# A minibinder at the surface of a helix-turn-helix protein

The starting design is an 86-residue minibinder that rests its second, third and fourth helices against its target, a helix-turn-helix domain-containing protein. All structures and binding outcomes here come from computational prediction, and none has been measured.

Target sequence: MNAAPLSSPRLQRVLALLRDGRPHTTRDIVRRARVMAVNACVAELRVHGAVIHCRARRVNGARRYYYTMLKEPKDG

Starting design: QYISQDMSKKEFFKIVMKYFKKKVKKYAKKNGVSKKKAKEIIKFGKNILKDAAKSNFEELKELLYMVDEGAELMAEVVVDQFDAAN

A model of the two together, with the target as the first chain:
């Protein structure tokens, strides 16, 4: 996996949202960080050293994913 | 309209693009956006959806489960990214 630089605006938007350490749904990330490829952004942040937990729960006949950042990525 | 959890990417793409196009046209009418620019936004969004589905398909099915609501959200995101790129 080749990751964009951490300075990338889309990665910075996702980081800014997730850094509060609270659970965020895929929909929350799409809406507030304005990205469609959430899993790809999370994978790229992980390449930069972020620790991001993902949990799936069944809600109203659909599987809902929750992302929680446990450790911020390192610049560098 | 709902997105089935066992839906193929082809069926998913067809349905989502149908609703997404409608949302972009509604946006264009409301905001005075030309038909030419609306077509450019739709093409841009098609490429974004194709790219996202490569690694994010299961999450996209959840995001777009209620496709009318999901397509509206997608249109908002795509328009924002289109404006930033152009």
């Amino acid at each position: 996996m080749n990751a964009a630089p951490l300075s990338s605006p889309r990665l910075q938007r996702v980081l800014a949202l997730l850094r509060d350490g609270r659970p965020h749904t895929t929909r929350d990330i799409v809406r507030r960080a304005r990205v469609m490829a959430v899993n790809a952004c999370v994978a790229e942040l992980r390449v930069h050293g972020a620790v991001i937990h993902c949990r799936a729960r069944r809600v109203n006949g659909a599987r809902r994913y929750y992302y929680t950042m446990l450790k911020e990525p390192k610049d560098g | 309209q709902y997105i089935s959890q066992d839906m193929s990417k082809k069926e998913f793409f067809k349905i989502v693009m149908k609703y997404f196009k409608k949302k972009v046209k509604k946006y264009a009418k409301k905001n005075g956006v030309s038909k030419k620019k609306a077509k450019e936004i739709i093409k841009f969004g098609k490429n974004i959806l194709k790219d996202a589905a490569k690694s994010n398909f299961e999450e996209l099915k959840e995001l777009l489960y209620m496709v009318d609501e999901g397509a509206e959200l997608m249109a908002e995101v795509v328009v924002d990214q289109f404006d930033a790129a152009n």

Binder helix 4 lies along the target's R27, V30 and R31 and the loop from R34 to M36. Helix 2 meets that loop at M36 and A37, while helix 3 reaches from target T26 and R27 to the strand carrying R63, R64 and Y65. Each design below makes one or two swaps in the parent, meaning the best design so far.

## Around the target's M36 loop

The first design makes two swaps in helix 4, M74->L and V77->I. Binder M74 rests on target M36, and V77 nestles among target V30, R34, V35 and M36. My read on the pair is a predicted loss in affinity. The model finds no reliable placement for this binder, so contacts cannot say which swap is responsible.

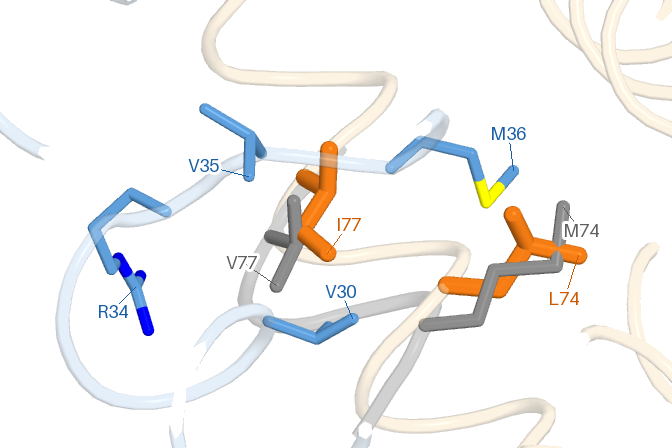
M74->L and V77->I beside target V30, R34, V35 and M36, with old side chains gray, new ones orange and target residues blue. Each close-up shows one of several predicted models, with close polar atoms joined by dashes; the text goes by what most predictions agree on, which may be fewer bonds.

Next come N56->L and L63->Y. The binder's loop residue N56 touches target N39, while L63 in helix 3 contacts target R27, V30 and M36. So, this variant versus the parent: it is predicted to bind more weakly. Its position is uncertain. The tyrosine may be too bulky, or the leucine a poor partner for a polar neighbor.

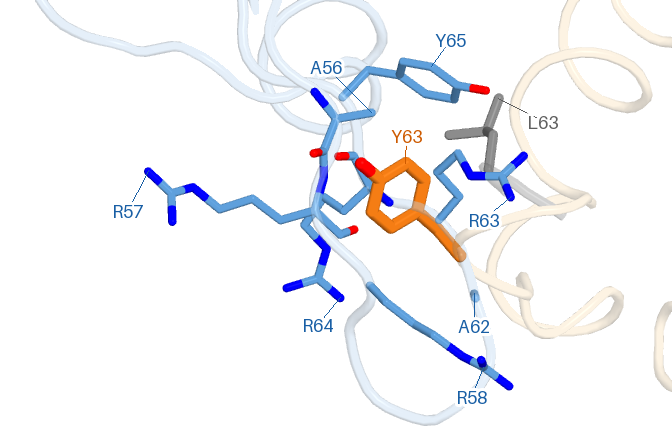
L63->Y laid onto the parent's pose, with target R57, R58 and A62 through Y65.

V77->K puts a charge in place of the valine lying against target V30 and the loop. The way I see the prediction, this is a loss for binding. No dependable complex emerges. A long, charged lysine probably fits poorly among the largely nonpolar groups that surround the valine.

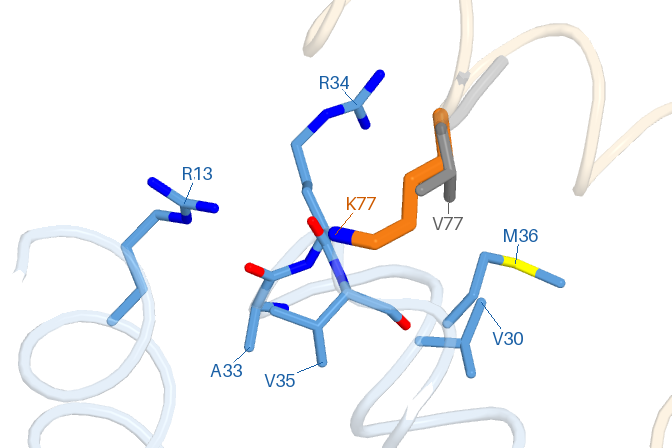
V77->K laid onto the parent's pose, with target V30, R34, V35 and M36.

Q81->W replaces a helix 4 glutamine that hydrogen-bonds to the backbone of target R34. The swap is expected to leave binding about as it is. The tryptophan keeps that bond and adds contact with target R10 and V35, so touching more surface does not necessarily help. The parent stays.

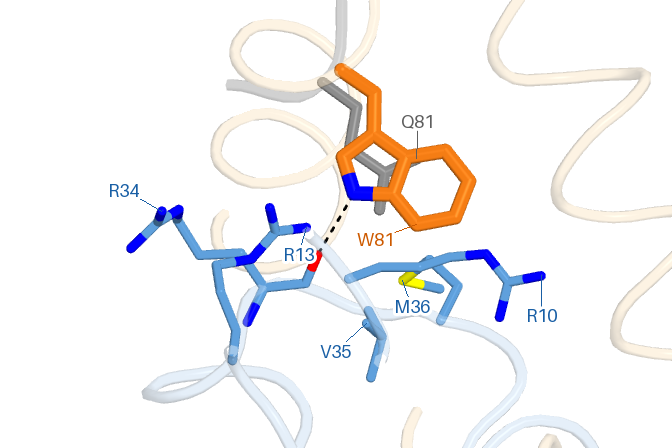
Q81->W with target R10, R13, R34, V35 and M36.

L73->P changes a helix 4 leucine that lies across target R27, V30 and R31. In the model, this swap weakens binding to the target. The binder cannot be placed with confidence. Proline lacks the backbone NH that helical hydrogen bonding needs, so it may distort the helix as well as remove the leucine's packing.

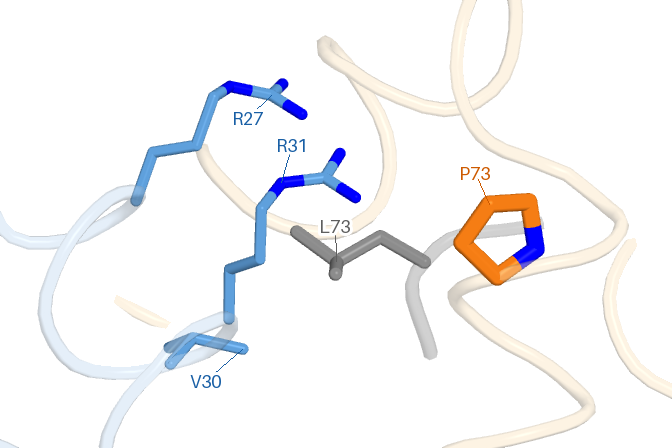
L73->P laid onto the parent's pose, with target R27, V30 and R31.

Q81->E and A84->E add two acids near the end of helix 4. Binder Q81 has its bond to the target backbone, while A84 has no steady partner. Relative to the parent, the pair makes the predicted interaction stronger, and both swaps carry forward. Binder E84 forms a salt bridge with target R13, whereas E81 only grazes the surface. The bridge is a plausible cause, although either acid could suit this arginine-rich patch.

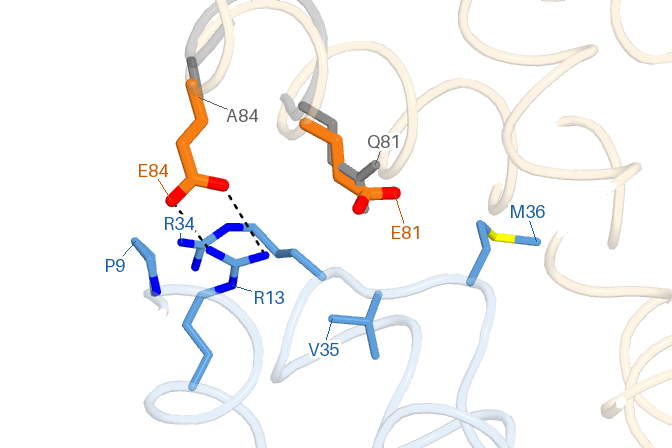
Q81->E and A84->E with target P9, R13, R34, V35 and M36.

## The target's R64 strand, M36 and N39

The next design combines E62->Y and M74->S. Binder E62, in helix 3, lies against target R63 and forms a salt bridge with R64, while binder M74 sits on target M36. My read is a predicted gain in affinity, and this becomes the parent.

The tyrosine keeps both arginine contacts, hydrogen-bonds to target R64 and makes a backbone hydrogen bond to target R27. The serine still touches target M36, and binder S55 and E59 gain side-chain hydrogen bonds to target N39 and T26, respectively. This design alone cannot divide the credit.

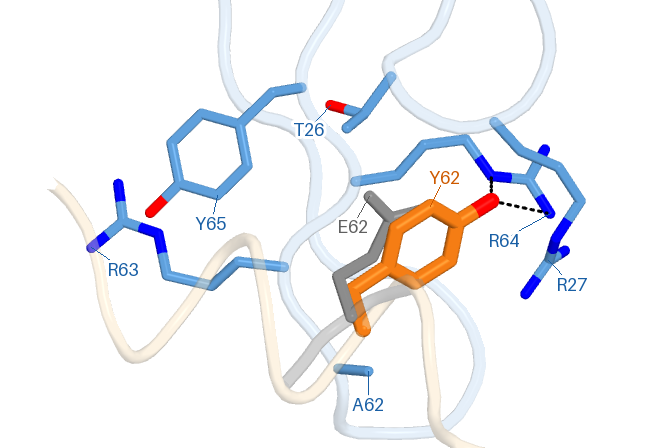
E62->Y with target T26, R27 and A62 through Y65.

S74->M restores the methionine where the serine meets target M36, changing nothing else. So, against the parent, this variant is computed to bind more weakly. The methionine touches the same residue, so the contacts do not explain the difference. The comparison does isolate a benefit from serine, perhaps because a small side chain lets helix 4 settle more comfortably.

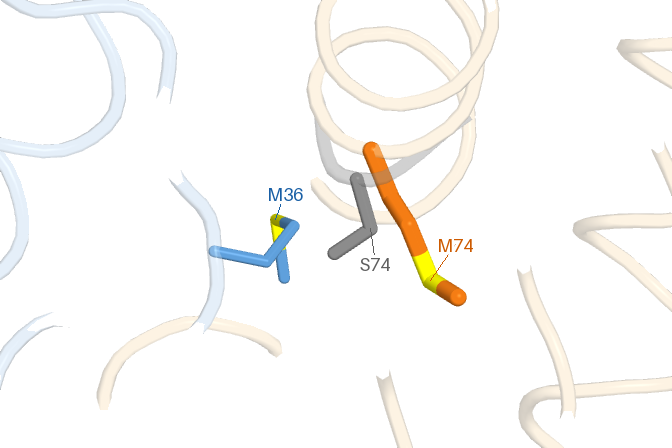
S74->M beside target M36.

S55->H alters a helix 2 serine that rests on target N39 and hydrogen-bonds to it. As I see it, the swap is a modelled loss for binding. The histidine only brushes that asparagine, and the bond is gone. The short hydroxyl probably reaches its partner in a way the larger ring cannot.

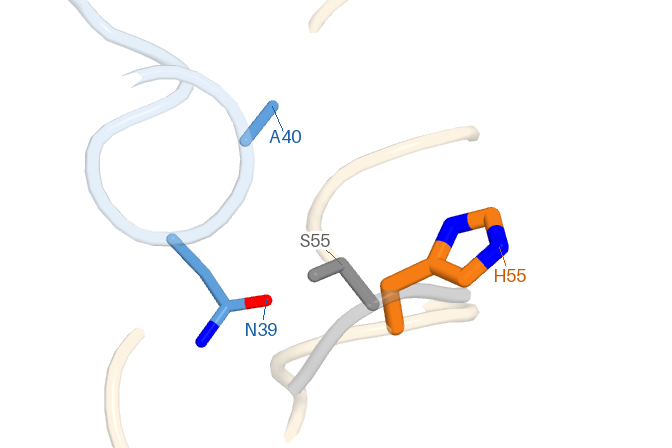
S55->H with target N39 and A40.

E58->V and L63->I both fall in helix 3, where E58 touches target Y65 and L63 contacts target R27 and V30. Together they are expected to weaken binding greatly. The model settles on no trustworthy arrangement. Both new side chains branch at the beta carbon, which is less favorable in helices and may disturb packing, but their effects cannot be separated.

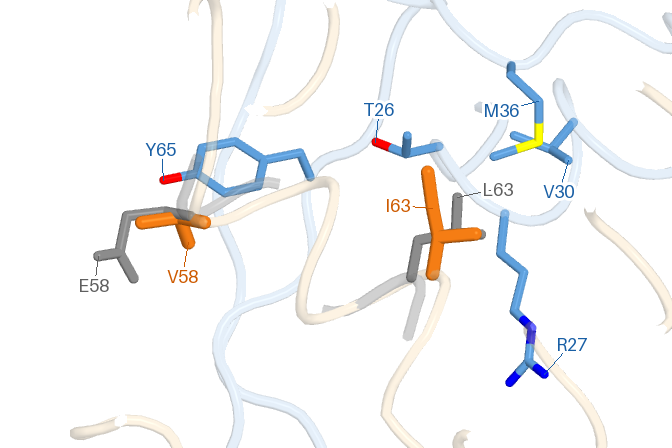
E58->V and L63->I with target T26, R27, V30, M36 and Y65.

Another design pairs L49->H with Y62->M. Binder L49, in helix 2, only skims target M36, while Y62 lies on target R63 and R64. In the prediction, these swaps weaken binding. The histidine stays as peripheral as the leucine, but the methionine loses the tyrosine's hydrogen bonds and hardly reaches the strand. That makes position 62 the likelier cause, without proving it.

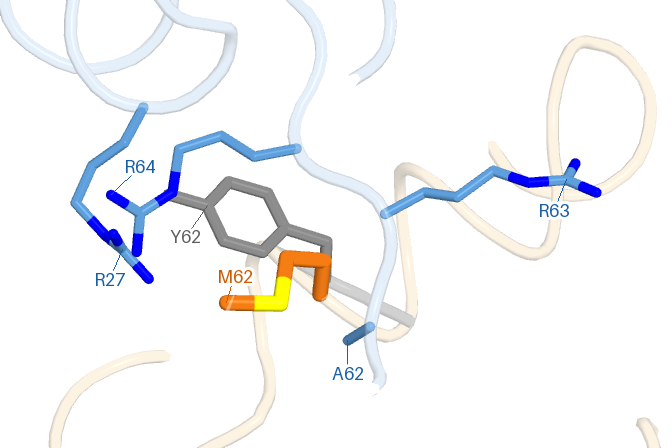
Y62->M with target R27, A62, R63 and R64.

## The middle of binder helix 4

S74->M and V77->I enlarge two residues that share target M36, with the valine also touching target V30, R34 and V35. Relative to the parent, they make the modelled interaction weaker. The isoleucine keeps the loop contacts but loses target V30, and binder E59 loses target Y67. Extra bulk may shift the binder, though the methionine is unfavorable alone, so the isoleucine's share is unclear.

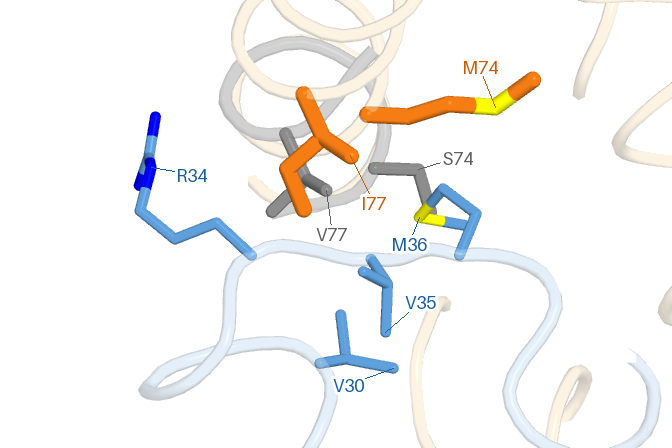
S74->M and V77->I with target V30, R34, V35 and M36.

S74->Y puts an aromatic ring where the serine touches target M36. Here my read is a large predicted loss in affinity. There is no reliable complex to inspect, but limited room would explain why both methionine and tyrosine fare worse than serine.

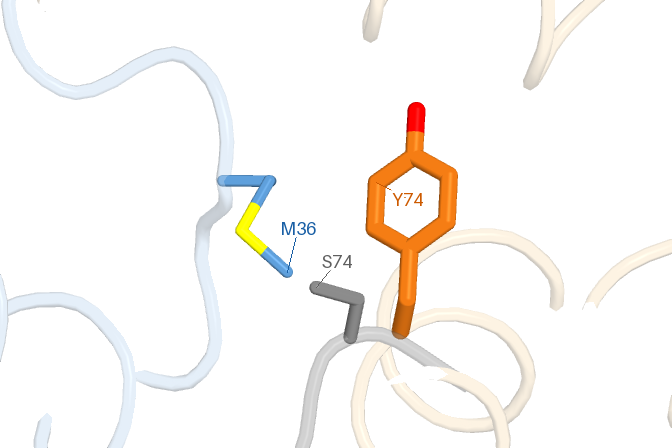
S74->Y beside target M36.

Q5->L and V77->Y change separate regions. Binder Q5, in a loop, touches target G61 and A62, and V77 occupies its site between target V30 and M36. So, this variant versus the parent: predicted binding is far weaker. Its placement is unresolved. I suspect crowding by the tyrosine, since every design that replaces the valine does worse, but the loop swap may contribute.

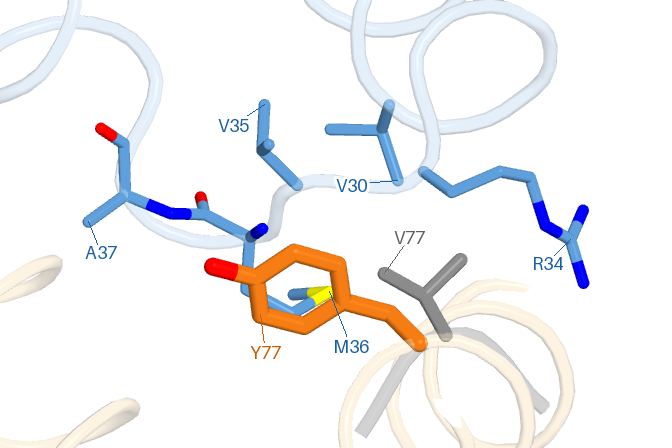
V77->Y laid onto the parent's pose, with target V30 and R34 through A37.

## The target's E44 helix and R64 strand

D51->K reverses the charge of a helix 2 residue with no steady target contact. The way I see it, this is a large gain in predicted binding, and it gives us a new parent. The lysine lies across target A37 and A40 and forms a salt bridge with target E44, while binder A52 and S55 pick up contacts nearby. Pairing with that acid probably outweighs the cost of approaching the target's positive R10.

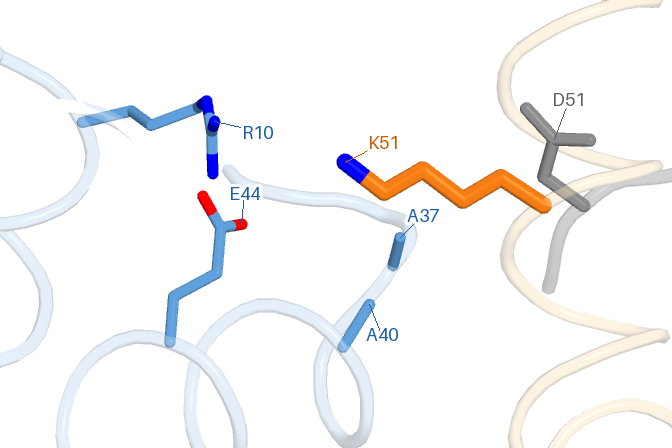
D51->K with target R10, A37, A40 and E44.

N56->Y and Y62->F come together. Binder N56 touches target N39, while Y62 lies along target A62 to R64 and hydrogen-bonds to the latter. The pair is expected to weaken binding sharply. Both new rings still touch the target, but phenylalanine has no hydroxyl for that bond, and binder K51 loses its packing on target A37 and A40. The missing bond could matter, as could bulk at position 56 nudging helix 2.

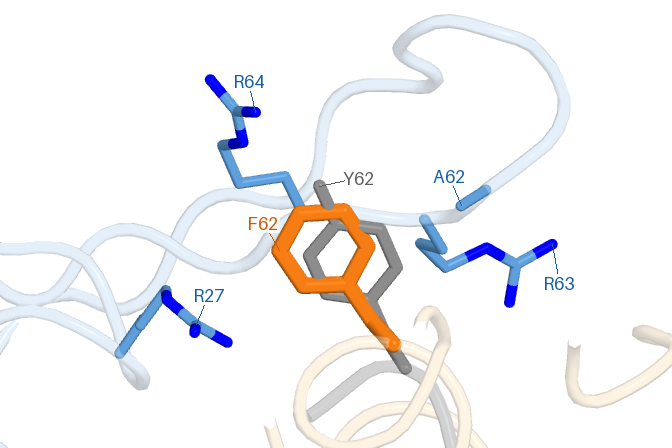
Y62->F with target R27, A62, R63 and R64.

Y62->E returns the starting glutamate to the spot where tyrosine contacts the strand and hydrogen-bonds to target R64. In the model, this swap strengthens binding, and it is kept. The glutamate touches the same strand residues and forms a salt bridge with target R64, probably a better match for arginine than a neutral hydroxyl. This also suggests that serine drives the earlier gain from E62->Y with M74->S.

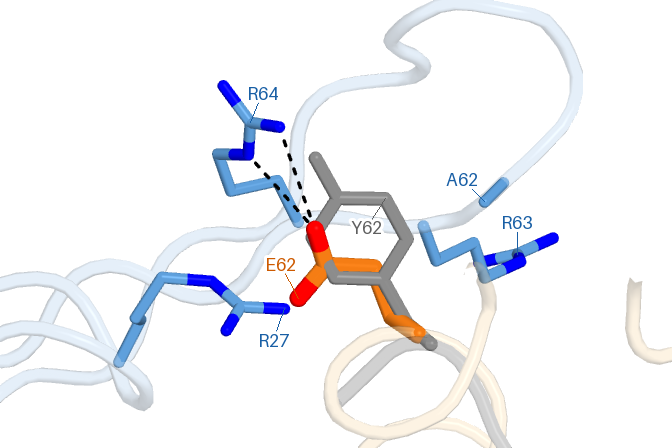
Y62->E with target R27, A62, R63 and R64.

## The whole interface

This last design is the best overall. It differs from the start by D51->K, M74->S, Q81->E and A84->E, and it is predicted to bind far better, with a confidently modelled interface.

Final design: QYISQDMSKKEFFKIVMKYFKKKVKKYAKKNGVSKKKAKEIIKFGKNILKKAAKSNFEELKELLYMVDEGAELSAEVVVDEFDEAN

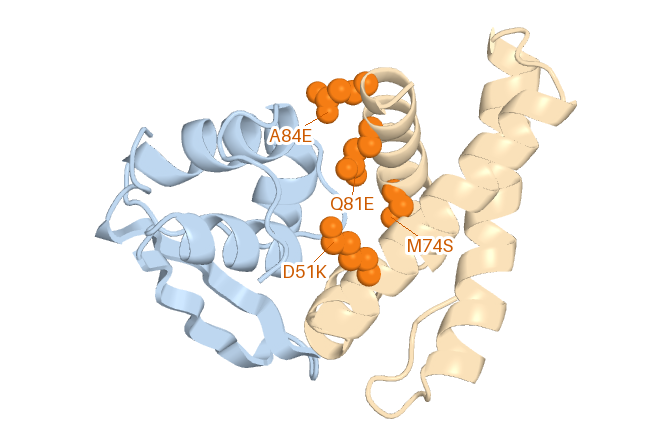
The final complex, with the target pale blue, the binder pale orange and side chains that differ from the start as orange spheres.

The predictions favor compact side chains against the target's V30 and M36 loop: valine at binder position 77 and a small residue such as serine at 74. Binder I48, L63 and L73 supply the surrounding nonpolar packing.

Around that center, they favor charges matched to local partners. Binder K51 pairs with target E44, while binder acids E62, D80 and E84 pair with target R64, R34 and R13, respectively. Hydrogen bonds complete the interface, from binder S55 to target N39, binder E59 to target T26 and Y67, and binder E81 to the target's M36 backbone. The roles of binder I48, E59 and D80 rest on modelled contacts alone, since none is varied.

The predictions argue against bulk at binder position 74, lysine at 77, proline at 73 and histidine at 55. With less certainty, because the swaps come in pairs, they also disfavor larger residues at 56 and 77, replacing the leucine at 63, and a nonpolar side chain at 62.